The target is an archaeal Trm112p-like protein: MNKTMTDILACPIDKNHPLELFEINEKSDIVSEGVLFCPKCTRFYPIIEEIPIMLPDELRDKKQEMEFLENFKDKLPEKIITKAKPWHL

The starting design is a 70-residue minibinder: QNRMERVLRAMDRLLNQGRRDDPGAIYVRIPFARLPDFTPKEQVAAAKILAKKNMRALFIEGDNIFFYAV

Co-folded model of the target and the binder:
């Protein structure tokens, strides 16, 4: 994800803007893994392979996203890892 | 396997048409209703693949897929 995407992306559920960006990995100034977090509804949205994947809850891949959280739990804050919606560790 | 290839081709055609129709747009919007033969989950799976090739973000709001170019 280009970091300037934070200027245009809003929460797909409540339209809150800006979202909070948590970078996990970066390559050539592009966020390769990370999280966009909505402080209003407390949903997280993973950035996987440079792409923010911003889906409503019913269209998400729970298995993939739970594996993502487990893999990066030591690099993300408690409000995401243990408290975020739609699911957490 | 044939369904995934079919939805990929159909969505790729709509995405490319949207980019040609407005080359300066920040995003292309594709409603789920544009591909009524495919479920929203099938369309999202195809959209994830297409976003990796050509786009910078995949965003879904209501019944619409948004492909962001920036």
């Amino acid at each position: 994800m280009n970091k300037t995407m934070t200027d245009i992306l809003a929460c797909p559920i409540d339209k809150n803007h800006p979202l909070e960006l948590f970078e996990i990995n970066e390559k050539s100034d592009i966020v390769s893994e990370g999280v966009l977090f909505c402080p209003k509804c407390t949903r997280f949205y993973p950035i996987i392979e440079e792409i923010p994947i911003m889906l409503p809850d019913e269209l998400r891949d729970k298995k993939q996203e739970m594996e993502f959280l487990e893999n990066f739990k030591d690099k993300l804050p408690e409000k995401i890892i243990t408290k975020a919606k739609p699911w957490h560790l | 396997q044939n369904r995934m290839e079919r939805v990929l081709r159909a969505m790729d055609r709509l995405l490319n048409q949207g980019r040609r129709d407005d080359p300066g747009a920040i995003y292309v919007r594709i409603p789920f209703a544009r591909l009524p033969d495919f479920t929203p989950k099938e369309q999202v799976a195809a959209a994830k693949i297409l976003a990796k090739k050509n786009m910078r973000a995949l965003f879904i709001e209501g019944d619409n897929i948004f492909f962001y170019a920036v």

At the site, the binder's second strand runs alongside a target strand, with binder L58 and I60 making backbone hydrogen bonds to the target's P52–M54 stretch. The binder's second helix and third strand add side-chain contacts around this pairing.

Every structure and outcome here is computed, and none is measured. Each mutant is built on and compared with the best design so far, called the reference.

## Mutant 1

If I60->Y is made, the binder is predicted to bind worse. The isoleucine rests against target L55 and P56, while the tyrosine mutant has no reliable pose. A large ring may be hard to fit beside the paired strands.

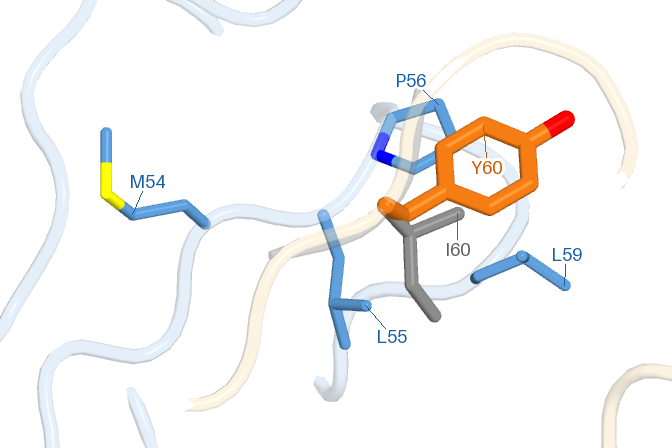
I60->Y near target M54, L55, P56 and L59, with the old side chain gray, the new one orange and target residues blue. Each close-up shows one of several predicted models, with close polar atoms joined by dashes; the description keeps to bonds found in a majority of the models.

## Mutant 2

The binder bearing F32->G + K48->R + A57->I + I60->K underperforms the reference in prediction. Binder F32, A57 and I60 originally make nonpolar contacts, with target L59, P52 and L55/P56 respectively. Putting a charge at 60 or bulk at 57 could hurt, but the mutant's placement is uncertain and no cause is isolated.

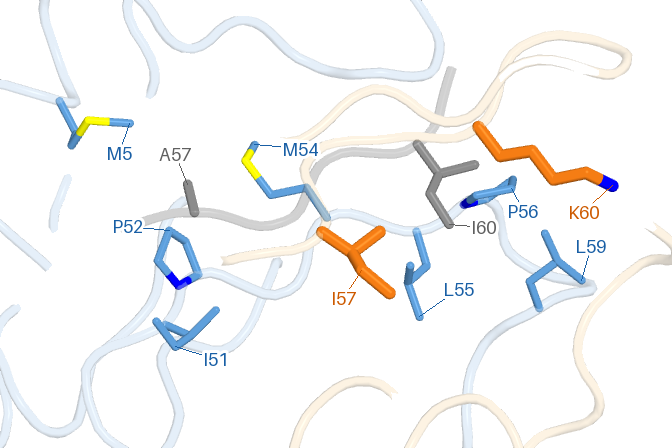
I60->K and A57->I laid onto the reference's pose, near target P52, M54, L55 and P56.

## Mutant 3

Here's my read on I26->R + F32->Y + A57->L + Y68->F: probably a loss in predicted affinity. In the reference, binder A57 meets target P52 and binder Y68 meets target M5 and I8, while loop position 26 has no lasting partner. No dependable complex emerges to show which mutation matters.

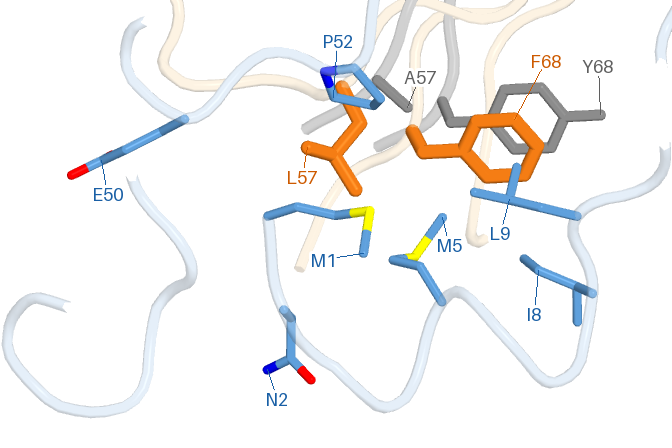
A57->L and Y68->F near target M5, I8, L9 and P52.

## Mutant 4

What V44->Y does to modelled binding is reduce it. This valine on the second helix leans on target L55. Tyrosine may be too large for the gap, though the mutant cannot be placed with confidence.

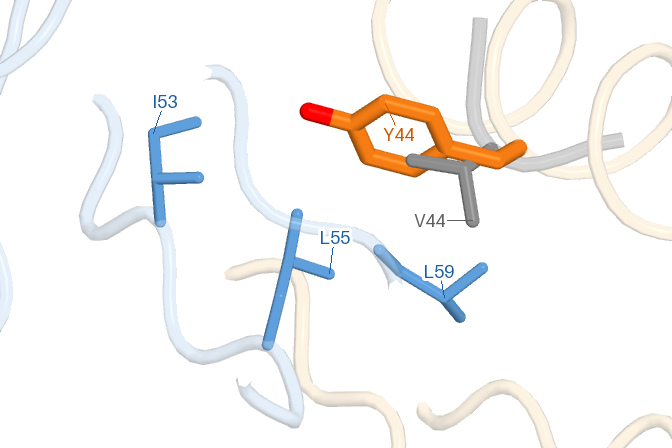
V44->Y near target I53, L55 and L59.

## Mutant 5

If F32->L is made, the binder is expected to bind better. The loop phenylalanine touches target L59, whereas leucine has no consistent contact. Elsewhere, binder M55, L58 and V70 pick up target E50, L55 and M5 respectively, while binder V44 and Y68 let go of target L55 and M5. The smaller residue may let the interface settle differently. This mutant becomes the reference.

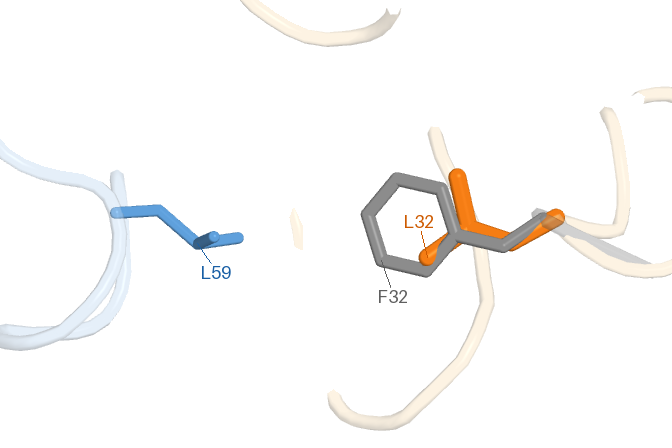
F32->L near target L59.

## Mutant 6

The binder bearing P40->I + E61->F + A69->L + V70->M is predicted to fall far below the reference. Binder E61, on the second strand, forms a salt bridge with target K15 that phenylalanine cannot make. That loss may contribute, but with four mutations and no trustworthy pose, the cause stays open.

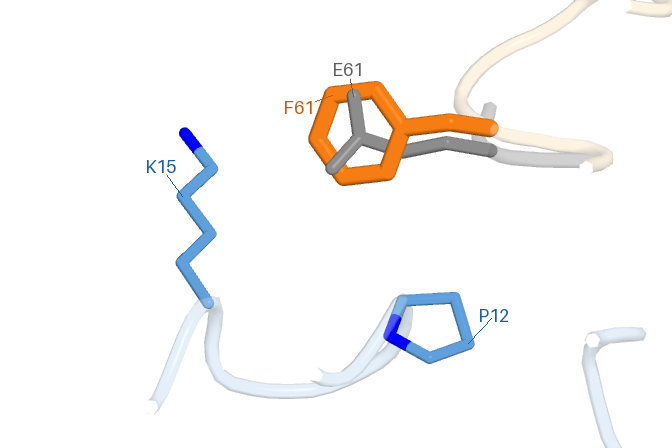
E61->F near target P12 and K15.

## Mutant 7

My read on A57->L: probably a large loss in computed affinity. The alanine sits against target P52, right beside the backbone pairing, and the leucine mutant finds no convincing fit. There seems to be little room here beyond a methyl group.

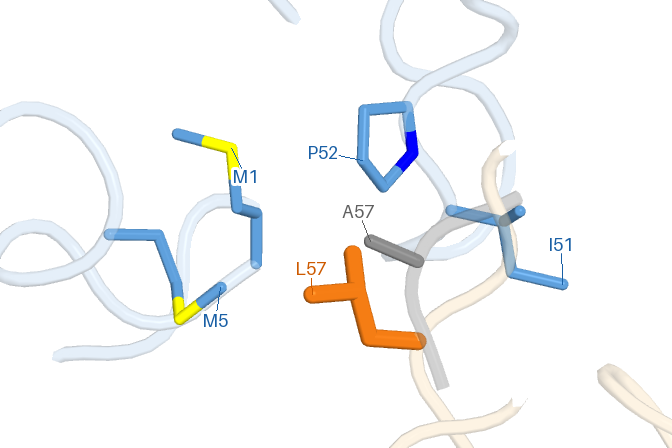
A57->L near target M1, M5, I51 and P52.

## Mutant 8

What L58->F does to predicted binding is weaken it. Leucine contacts target I53 and L55 while its backbone bonds to P52 and M54. Phenylalanine contacts target I51 and L55 without those bonds, and the binder's second helix changes partners too. The ring may be prying the strands apart.

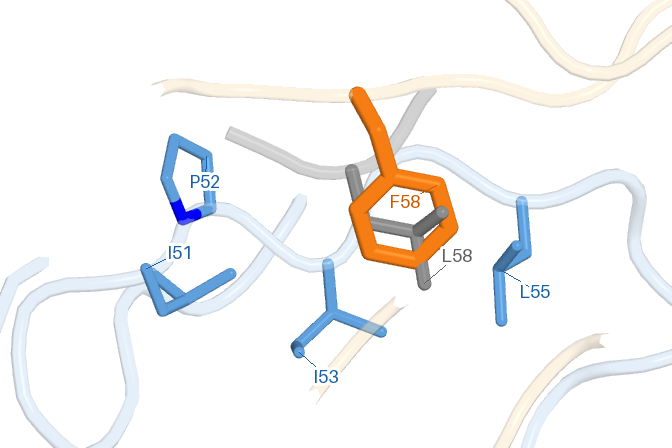
L58->F near target I51, P52, I53 and L55.

## Mutant 9

If V44->R is made, predicted binding is far worse. In the current reference, this helix valine lies against target L59, and the arginine mutant has no well-defined pose. As with tyrosine, a larger, more polar side chain seems ill suited to this leucine-lined surface.

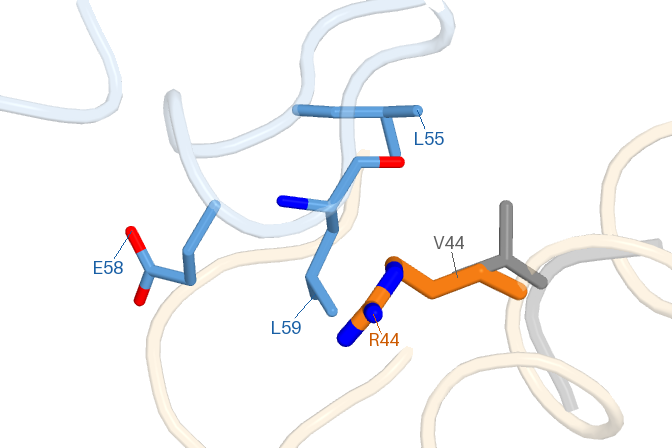
V44->R laid onto the reference's pose, near target L55, E58 and L59.

## Mutant 10

The binder bearing F59->V far outperforms the reference in prediction. Phenylalanine on the second strand reaches target P12 and M54. Valine keeps only M54, while binder Y68 regains target M5. Valine favors strand geometry, and its smaller size may let the binder sit closer. This is the new reference.

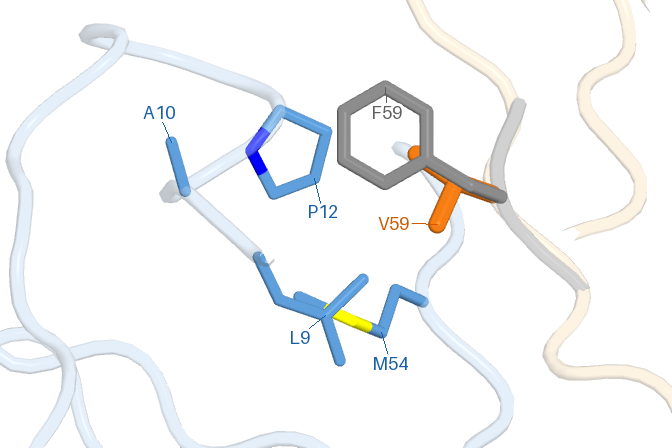
F59->V near target L9, A10, P12 and M54.

## Mutant 11

Here's my read on K48->R + K52->V + I60->V + Y68->A: probably a steep drop in modelled affinity. Helix position 52 loses its salt bridge to target E49, and alanine at 68 gives up most of the ring's contact with target M5, I8 and L9. Binder R48 trades target I53 for a hydrogen bond to Q64, while binder V60 keeps the strand pairing but loses target L59. The first two losses are plausible culprits, though neither is tested alone.

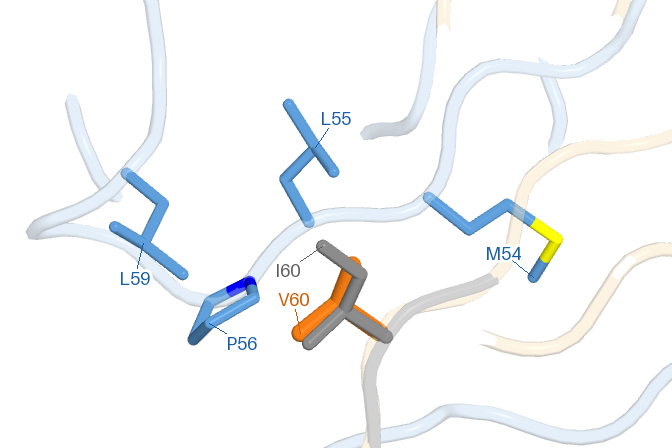
I60->V near target M54, L55, P56 and L59.

## Mutant 12

The predicted effect of E61->I on binding is to reduce it. Both side chains touch target P12, but binder Y68 loses target M5. Glutamate's charge may also be a better match for nearby target K15.

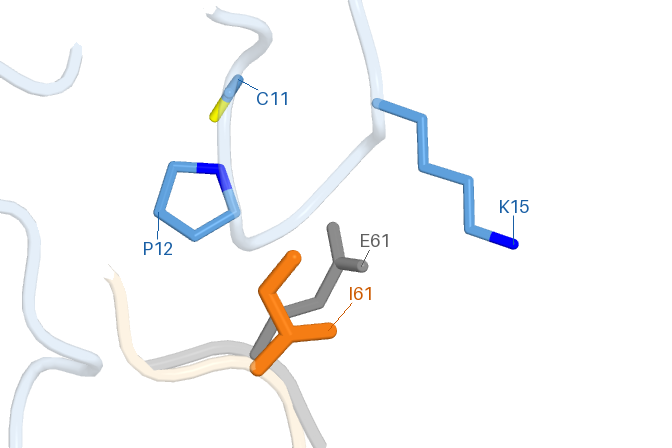
E61->I near target C11, P12 and K15.

## Mutant 13

If P40->M + V59->I + I60->R + E61->Y is made, the binder is expected to bind far worse. Three consecutive strand residues change, and no credible pose results. Arginine at 60 is one suspect, since the isoleucine it replaces faces nonpolar target L55, P56 and L59.

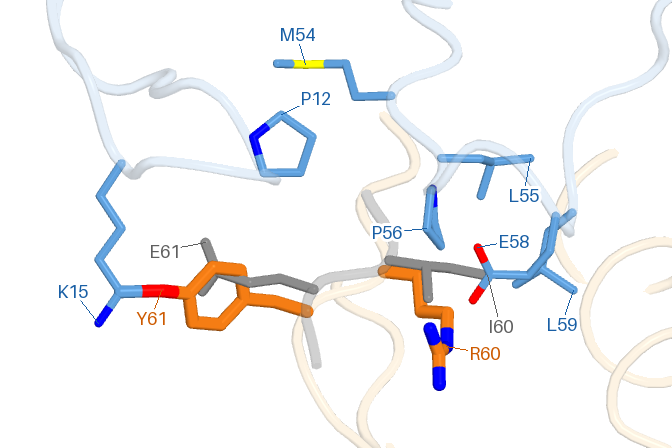
I60->R and E61->Y near target P12, K15, L55, P56 and L59.

## Mutant 14

The binder bearing R56->L is predicted to perform like the reference, which stays in place. Either residue at this loop position only grazes target I51, which may be why removing the charge matters so little.

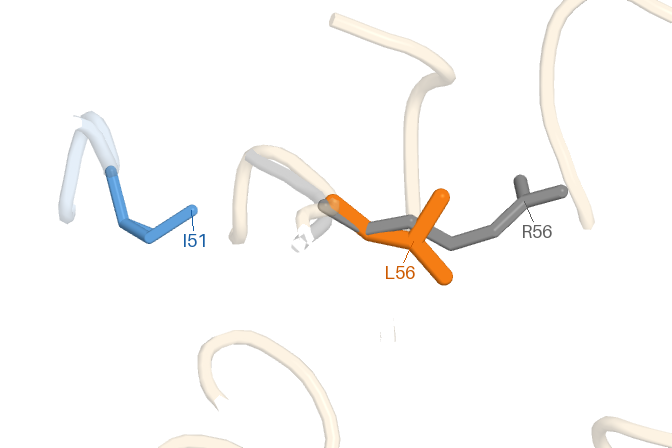
R56->L near target I51.

## Mutant 15

My read on A57->S + L58->F + I60->T + E61->P: probably a major loss in predicted affinity. This rewrites much of the strand that pairs with target P52 and M54, leaving the pose unresolved. Serine and threonine add polarity, proline tends to disrupt strands, and L58->F already fares worse alone, so several causes may combine.

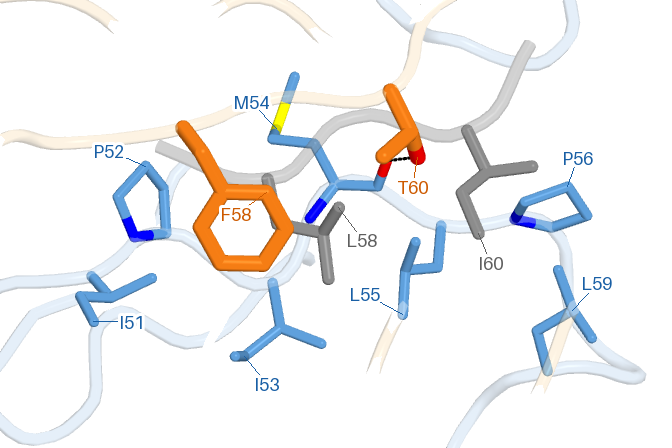
L58->F and I60->T near target P52, I53, M54, L55 and P56.

## Mutant 16

What R56->L + I60->V + F66->Y + V70->Q does to computed binding is improve it. The terminal valine only brushes target M5, whereas glutamine rests on it and hydrogen-bonds to the backbone of target N2 and E50. Binder V60 keeps its bond to target M54 and contact with L55 and P56, but loses L59. Binder L56 stays marginal, and third-strand position 66 has no regular contact either way. The glutamine is an appealing explanation, but its effect is not isolated. All four mutations enter the reference.

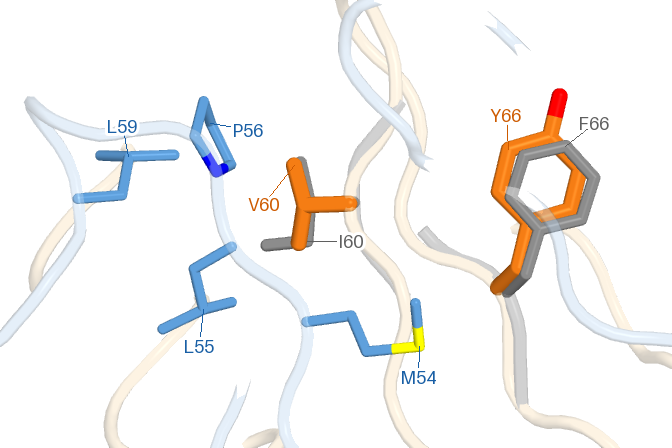
I60->V and F66->Y with target M54, L55, P56 and L59.

## Mutant 17

If L56->A is made, the binder is predicted to bind about equally well. Alanine, like leucine, hardly reaches target I51, again suggesting a tolerant position. The reference keeps leucine.

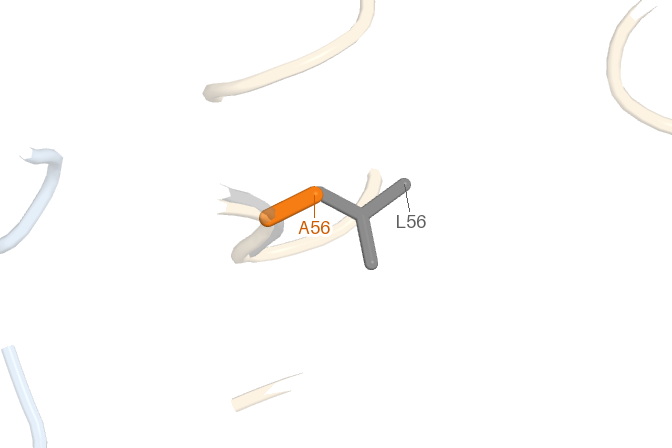
L56->A, with no target residue close enough to draw.

## Mutant 18

The binder bearing Y68->F performs much like the reference in prediction, and tyrosine stays. The third-strand ring still covers target I8 and L9, although it loses M5. The hydroxyl appears dispensable.

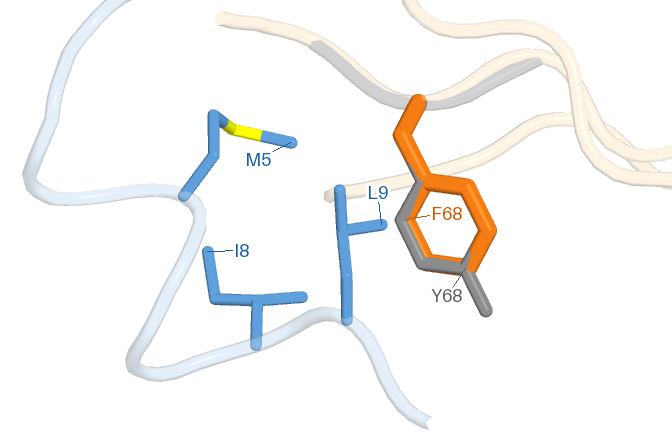
Y68->F near target M5, I8 and L9.

## What the target wants

The best design overall is mutant 16, predicted to bind far better than the start and with a confidently modelled interface. It carries F32->L + R56->L + F59->V + I60->V + F66->Y + V70->Q.

Its sequence is: QNRMERVLRAMDRLLNQGRRDDPGAIYVRIPLARLPDFTPKEQVAAAKILAKKNMLALVVEGDNIYFYAQ

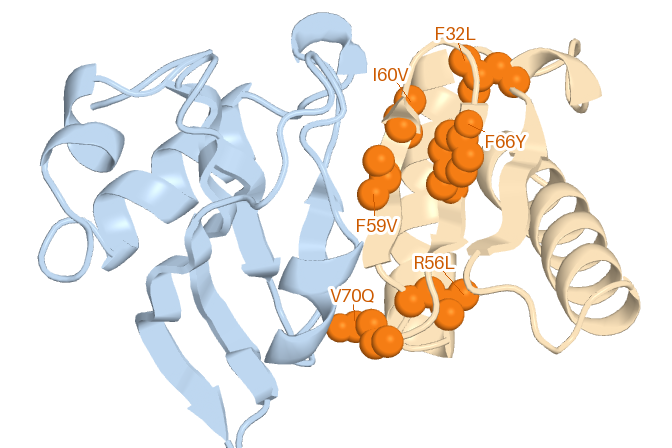
The final complex, with the target pale blue, the binder pale orange and side chains that differ from the start as orange spheres.

The predictions favor a binder strand that pairs with the backbone of target P52 and M54 and carries compact nonpolar side chains: alanine at 57, leucine at 58, valine at 59, and valine or isoleucine at 60. Glutamate is preferred at 61, near target P12 and K15.

Around that strand, they favor a small hydrophobic residue at 44 against target L55 and L59, and leucine over phenylalanine at 32. Either tyrosine or phenylalanine at 68 can cover target I8 and L9. The best design also pairs binder K52 with target E49 and binder Q70 with the target backbone, though both positions are only tested in combinations. Position 56 accepts varied side chains.

The changes to avoid, going by these predictions, are added bulk at 57, 58 or 60, large polar or charged residues at 44, and probably charge at 60 or anything else that disturbs the strand pairing.